# Fitting a helical minibinder to a DUF7226 domain

A phenylalanine ring stands out on one helix of the target, a DUF7226 domain-containing protein from Bacteroidales. Nearby lie aliphatic side chains, several charged residues and both ends of the chain shown.

Target sequence: MDSIQVVKEPELPFPQADSFERVINLCELLKQKGFICKDDITQNYDFDHRQTDYYSNAAKYLGLVEVVRENQQIGCILTRNGSRIFNLPIIERQLEFVKLILAHTAFQNTLKLYFDKGNVPTKGEVVEIMKSAKLYNIDSEQTYKRRASTVISWINWILELIE

Starting binder, 70 residues: RRWLYRRYRRLKRRYLNSISNPRDRRLFRRLSRRIDRLADRMSDDSFSAMLFLMDLIVDAEDRRRRRRRR

The binder's second helix runs past target Ile162 and Glu163, while its third crosses target Leu95, Val98 and that ring, Phe115. Every structure and every change in binding here is computed, not measured. Each step makes one or two swaps in the current lead, the best binder so far.

## The second helix and the target's C-terminus

Should a binder with Arg30→Gly and Leu38→His bind worse than the starting design? No, it is predicted to bind far better. Binder Arg30 hydrogen-bonds to the backbone of target Ile162 and Glu163, which glycine hardly reaches, while His38 rests against target Ile91 as leucine does. Binder Arg23 gains a salt bridge to target Glu163, and binder Leu27 meets target Leu159. Removing a long side chain may let the helix settle, but neither swap can be credited alone. Both carry forward.

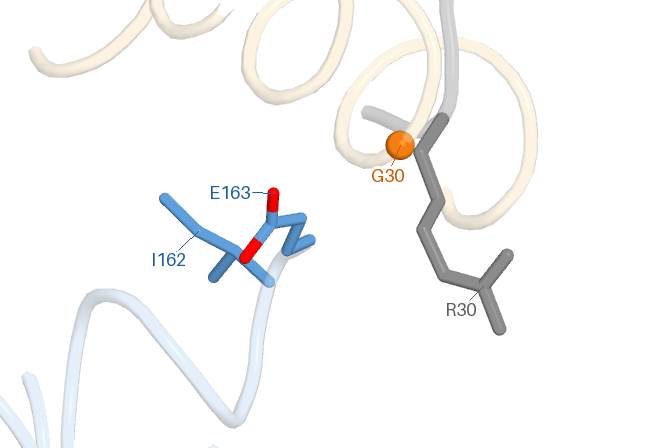
Arg30→Gly beside target Ile162 and Glu163, with the old side chain gray, the new residue orange and the target's residues blue. Throughout, dashed lines are the polar contacts of just the one model drawn; a bond that most other predictions lack is treated as absent in the text.

## The third helix and the target's N-terminus

Would ordering Ser46→Ala with Phe52→Tyr give us a better binder? No, the prediction is a worse one. Binder Ala46 keeps contact with target Leu95 but cannot make serine's hydrogen bond to Lys99. Tyrosine trades target Lys112 for Ser3, and binder Ser48 loses its backbone hydrogen bond to that serine. Either swap could be responsible.

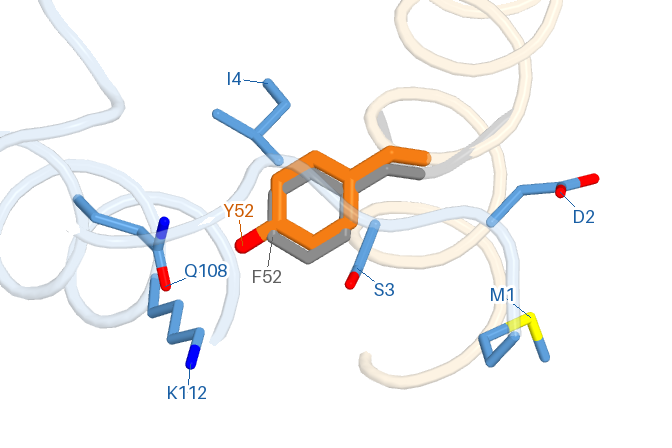
Phe52→Tyr near target Ser3, Ile4, Gln108 and Lys112.

Does Phe52→Pro make the association less stable? Yes, the modelled association is far less stable. Binder Phe52 lies against target Ile4, Gln108 and Lys112, whereas the proline variant cannot be placed reliably. Proline lacks a backbone NH and probably disrupts the third helix.

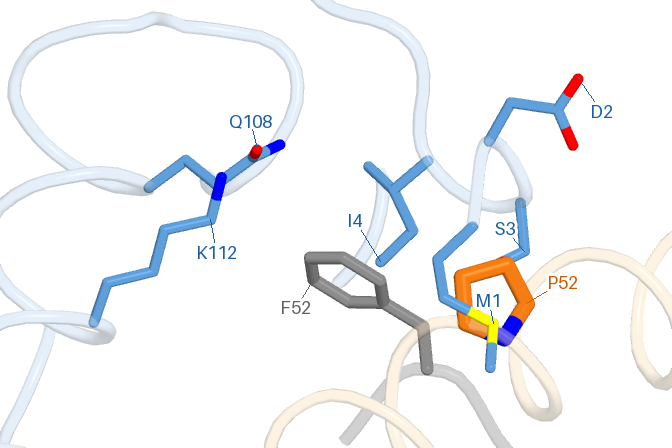
Phe52→Pro laid onto the earlier design's pose, near target Ile4, Gln108 and Lys112.

Is Ala49→Val a gain-of-affinity swap? Yes, predicted affinity improves. Alanine touches target Ile4 and Lys99; valine keeps the lysine and reaches Val98 in place of Ile4. Binder Phe52 also gains contact with target Leu102. The larger nonpolar side chain probably fills this patch better, and it joins the current lead.

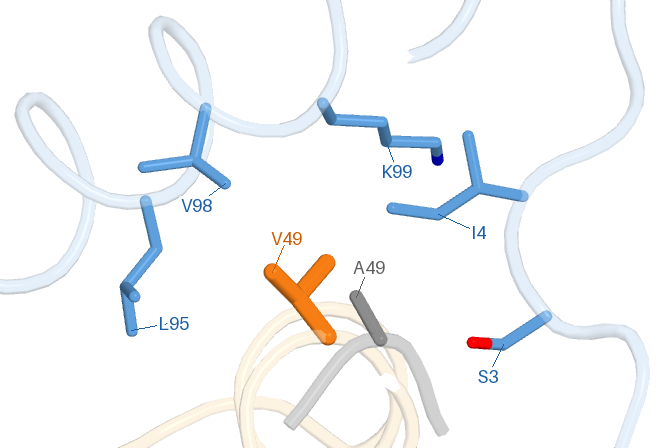
Ala49→Val among target Ile4, Leu95, Val98 and Lys99.

If we make Phe52→Gln, do we lose affinity? Yes, computed affinity falls. The ring's contacts with target Ile4, Leu102 and Gln108 give way to hydrogen bonds with the backbone of target Ser3 and Ile4, and the binder sits differently. These polar bonds apparently do not repay the lost nonpolar packing, so phenylalanine stays.

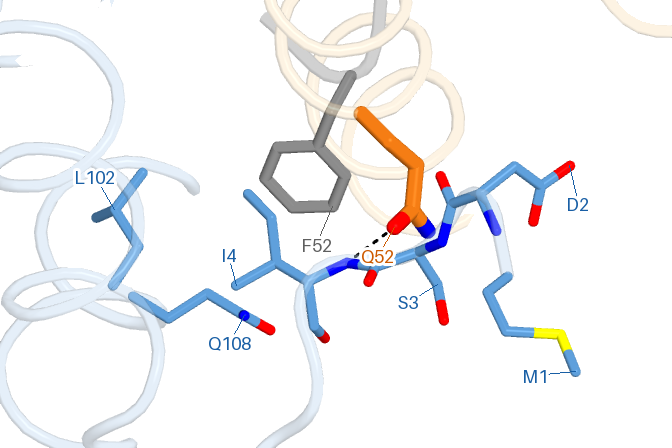
Phe52→Gln near target Ser3, Ile4, Leu102 and Gln108.

## Along the second helix

Should the Arg34→Met variant bind worse than the current lead? No, it is expected to bind better. Arginine hydrogen-bonds to the backbone of target Leu161, Ile162 and Glu163. Methionine gives up those bonds but stays against Ile162, while binder Met42 gains contact with target Leu95. An uncharged chain probably suits these greasy surroundings because it costs less to take out of water. The swap is kept.

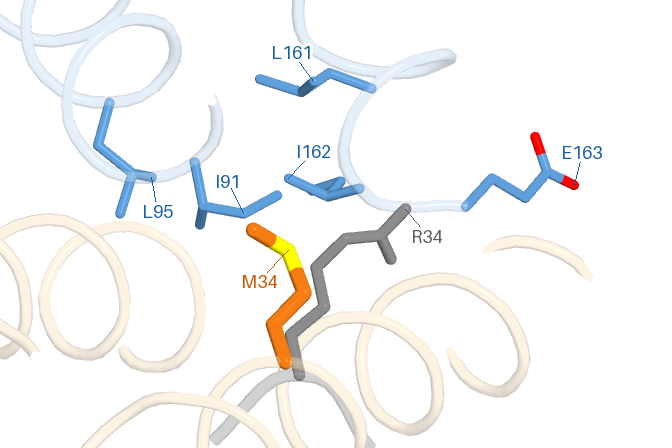
Arg34→Met among target Leu95, Leu161, Ile162 and Glu163.

Would ordering Asp24→Val give us a better binder than we have now? Yes, a better one is predicted. Both side chains lie against target Phe115, but valine offers the ring a hydrocarbon surface, plausibly a better partner than a carboxylate. Binder Arg23 and Arg64 also gain hydrogen bonds to the target backbone, although Arg23 loses its salt bridge. Valine enters the current lead.

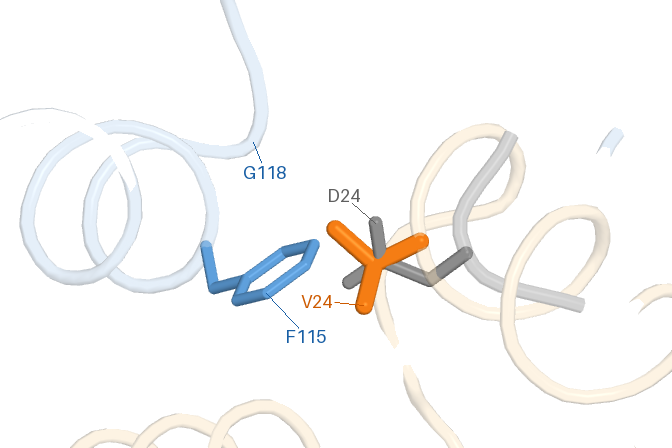
Asp24→Val beside target Phe115 and Gly118.

## The opening turns of the third helix

Do Val49→Met and Phe52→Met make the association less stable? No, modelled stability is about the same. Binder Met49 keeps valine's partners and adds target Ile4, while binder Met52 leaves target Gln108 for Asp2 and Ser3. The rearranged packing brings no clear benefit, and neither swap is kept.

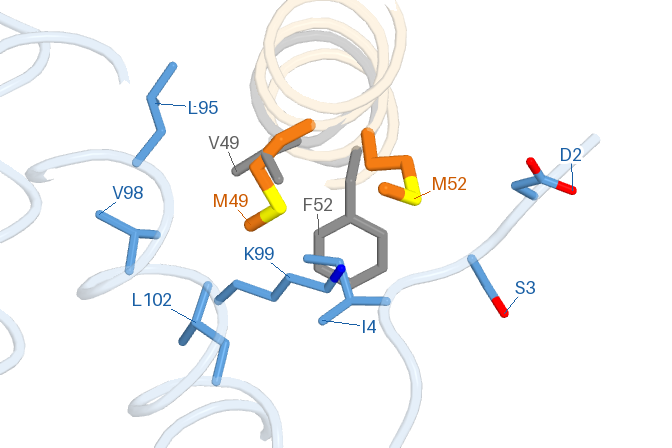
Val49→Met and Phe52→Met near target Ile4, Leu95, Val98 and Lys99.

Does Ser48→Ala raise affinity? No, predicted affinity is essentially unchanged. Serine only grazes target Met1 and Ser3. Alanine makes a backbone hydrogen bond to target Ser3, an interaction that needs no particular side chain. The current lead stands.

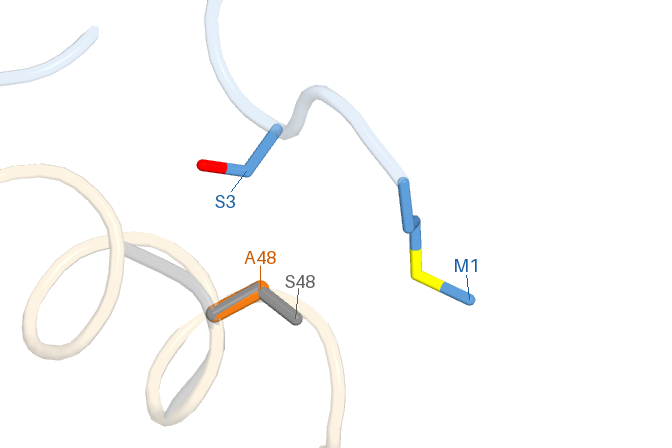
Ser48→Ala beside target Met1 and Ser3.

If we make Phe52→Met alone, do we lose affinity? No, computed affinity holds. Methionine keeps target Ile4 and exchanges Gln108 for Ser3. Set beside the glutamine result, this suggests that nonpolar bulk matters more here than an aromatic ring. With no gain, phenylalanine remains.

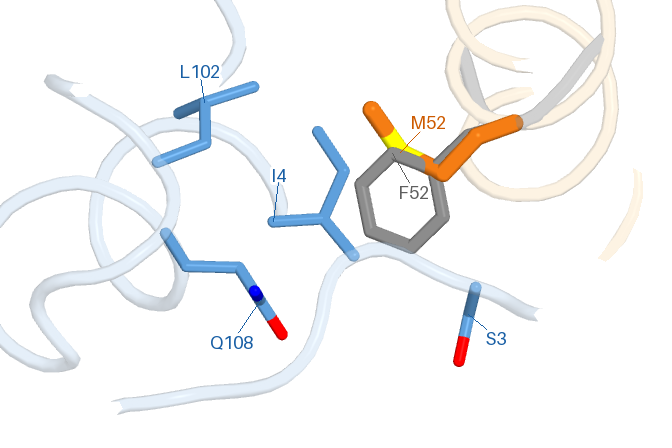
Phe52→Met near target Ser3, Ile4, Leu102 and Gln108.

Should we expect the Asp45→Glu variant to bind worse? No, it is predicted to bind about as well. Aspartate has no lasting target contact in the current lead. The longer glutamate forms a salt bridge with target Lys99 but also approaches target Glu96, so attraction and repulsion may cancel. The swap is set aside.

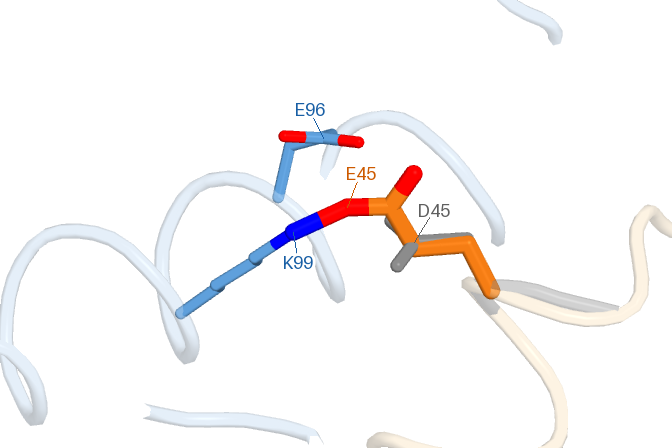
Asp45→Glu near target Glu96 and Lys99.

Would ordering Ser48→Gly get us a better binder? No, the prediction is an equivalent one. Serine's faint contact with target Met1 and Ser3 disappears, again suggesting that this side chain contributes little. Serine stays.

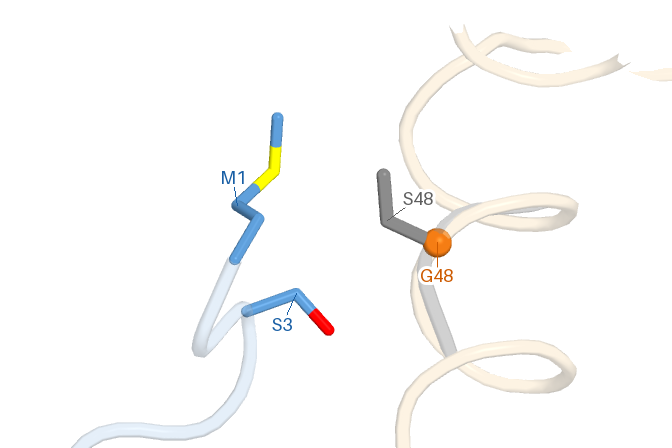
Ser48→Gly beside target Met1 and Ser3.

## The nonpolar patches and their rims

Do Asn21→Gln and Met34→Ile destabilize the association? No, its computed stability is much the same. Glutamine touches target Gly118 just as asparagine does. Methionine, which now rests on target Leu95, gives way to an isoleucine against target Ile162. One nonpolar contact seems to replace another, and the pair is not adopted.

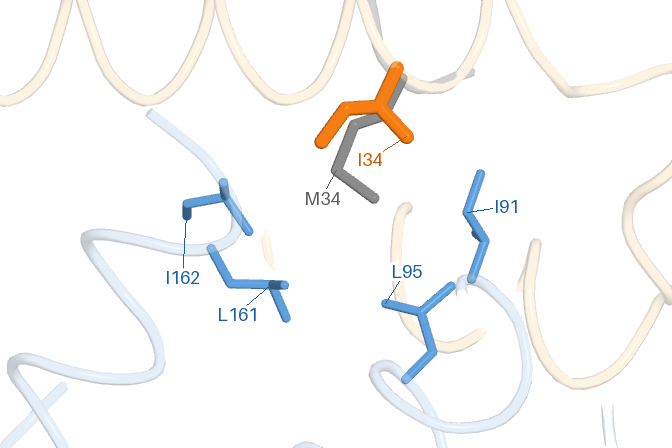
Met34→Ile among target Ile91, Leu95, Leu161 and Ile162.

Is Arg26→Tyr with His38→Ile a gain in affinity? No, modelled affinity stays level. Tyrosine leans on target Glu163 in place of arginine's salt bridge, and binder Arg23 takes up that bridge, perhaps compensating. Isoleucine, like histidine, only brushes target Ile91. Neither swap carries forward.

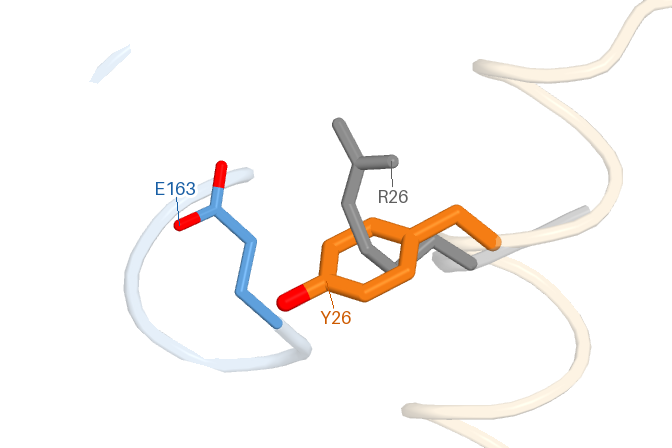
Arg26→Tyr beside target Glu163.

If we make His38→Gln, does affinity drop? No, it is predicted to hold. Both side chains scarcely reach target Ile91, which may explain why the choice matters little. Histidine remains.

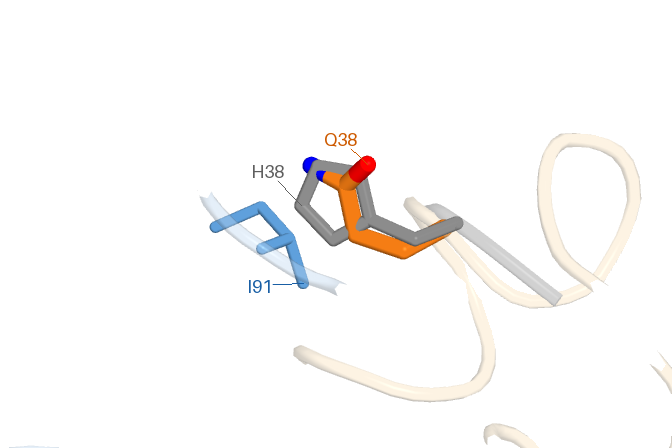
His38→Gln beside target Ile91.

Should a variant with Phe52→Leu and Leu56→Met bind worse than the current lead? No, expected binding is about the same. Binder Leu52 keeps target Ile4 while trading Gln108 for Asp2 and Ser3. Binder Met56 covers target Leu111, Lys112 and Phe115, as leucine does. Both swaps preserve nonpolar bulk, which probably suffices, but neither is kept.

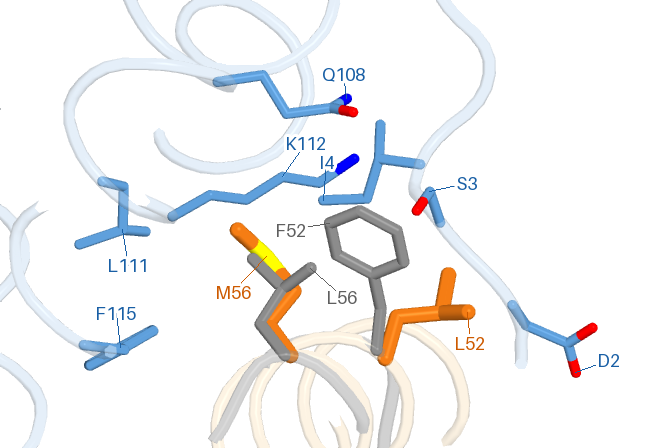
Phe52→Leu and Leu56→Met near target Ile4, Gln108, Leu111, Lys112 and Phe115.

Would ordering Arg67→Leu improve on the binder we have? No, it is predicted to be equivalent. Arginine only skims target Asp116, and leucine finds no consistent partner. A new salt bridge between binder Arg7 and target Asp2 brings no evident gain, for reasons the contacts leave unclear. Arginine stays.

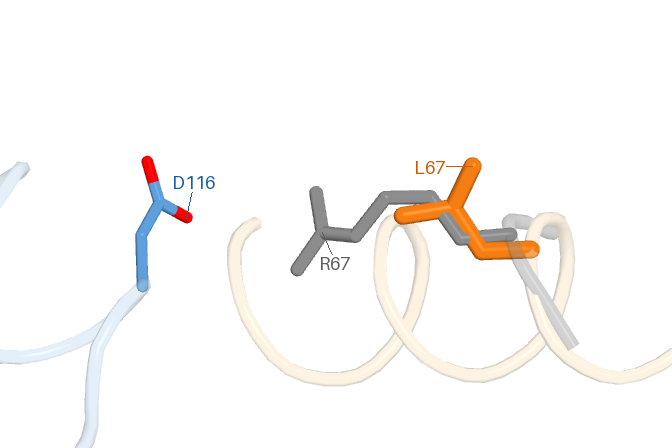
Arg67→Leu near target Asp116.

## The whole interface

The best design carries Asp24→Val, Arg30→Gly, Arg34→Met, Leu38→His and Ala49→Val. It is predicted to bind far better than the starting design, and its interface is modelled with confidence.

Final sequence: RRWLYRRYRRLKRRYLNSISNPRVRRLFRGLSRMIDRHADRMSDDSFSVMLFLMDLIVDAEDRRRRRRRR

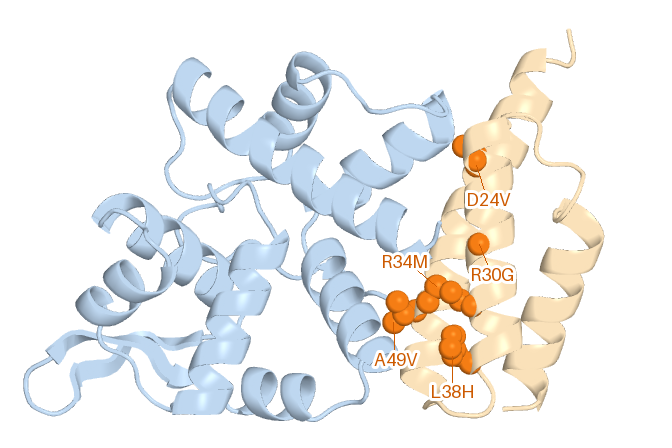
The final complex, with the target pale blue, the binder pale orange and the side chains that differ from the start as orange spheres.

The predictions favor a broad nonpolar face across two binder helices. The clearest evidence comes from binder Val24 against target Phe115, binder Met34 near target Leu95 and Ile162, and binder Val49 against target Val98. Binder position 52 does best with a sizeable hydrophobic side chain on target Ile4: phenylalanine or methionine, or leucine in the one pairing tried. Binder Leu27, Leu31, Met50, Leu53, Leu56 and Ile57 extend this face, although of these only position 56 is varied.

Around the edge, binder Arg26 and Arg63 pair with target Glu163 and Asp116, respectively. Binder Gly30 and His38 are favored as a pair, though position 38 also accepts other residues, and the swaps at binder positions 45, 48 and 67 make little predicted difference. The predictions argue against the original charged residues at binder positions 24 and 34, against proline within the third helix, and against giving up nonpolar packing at position 52 in exchange for hydrogen bonds.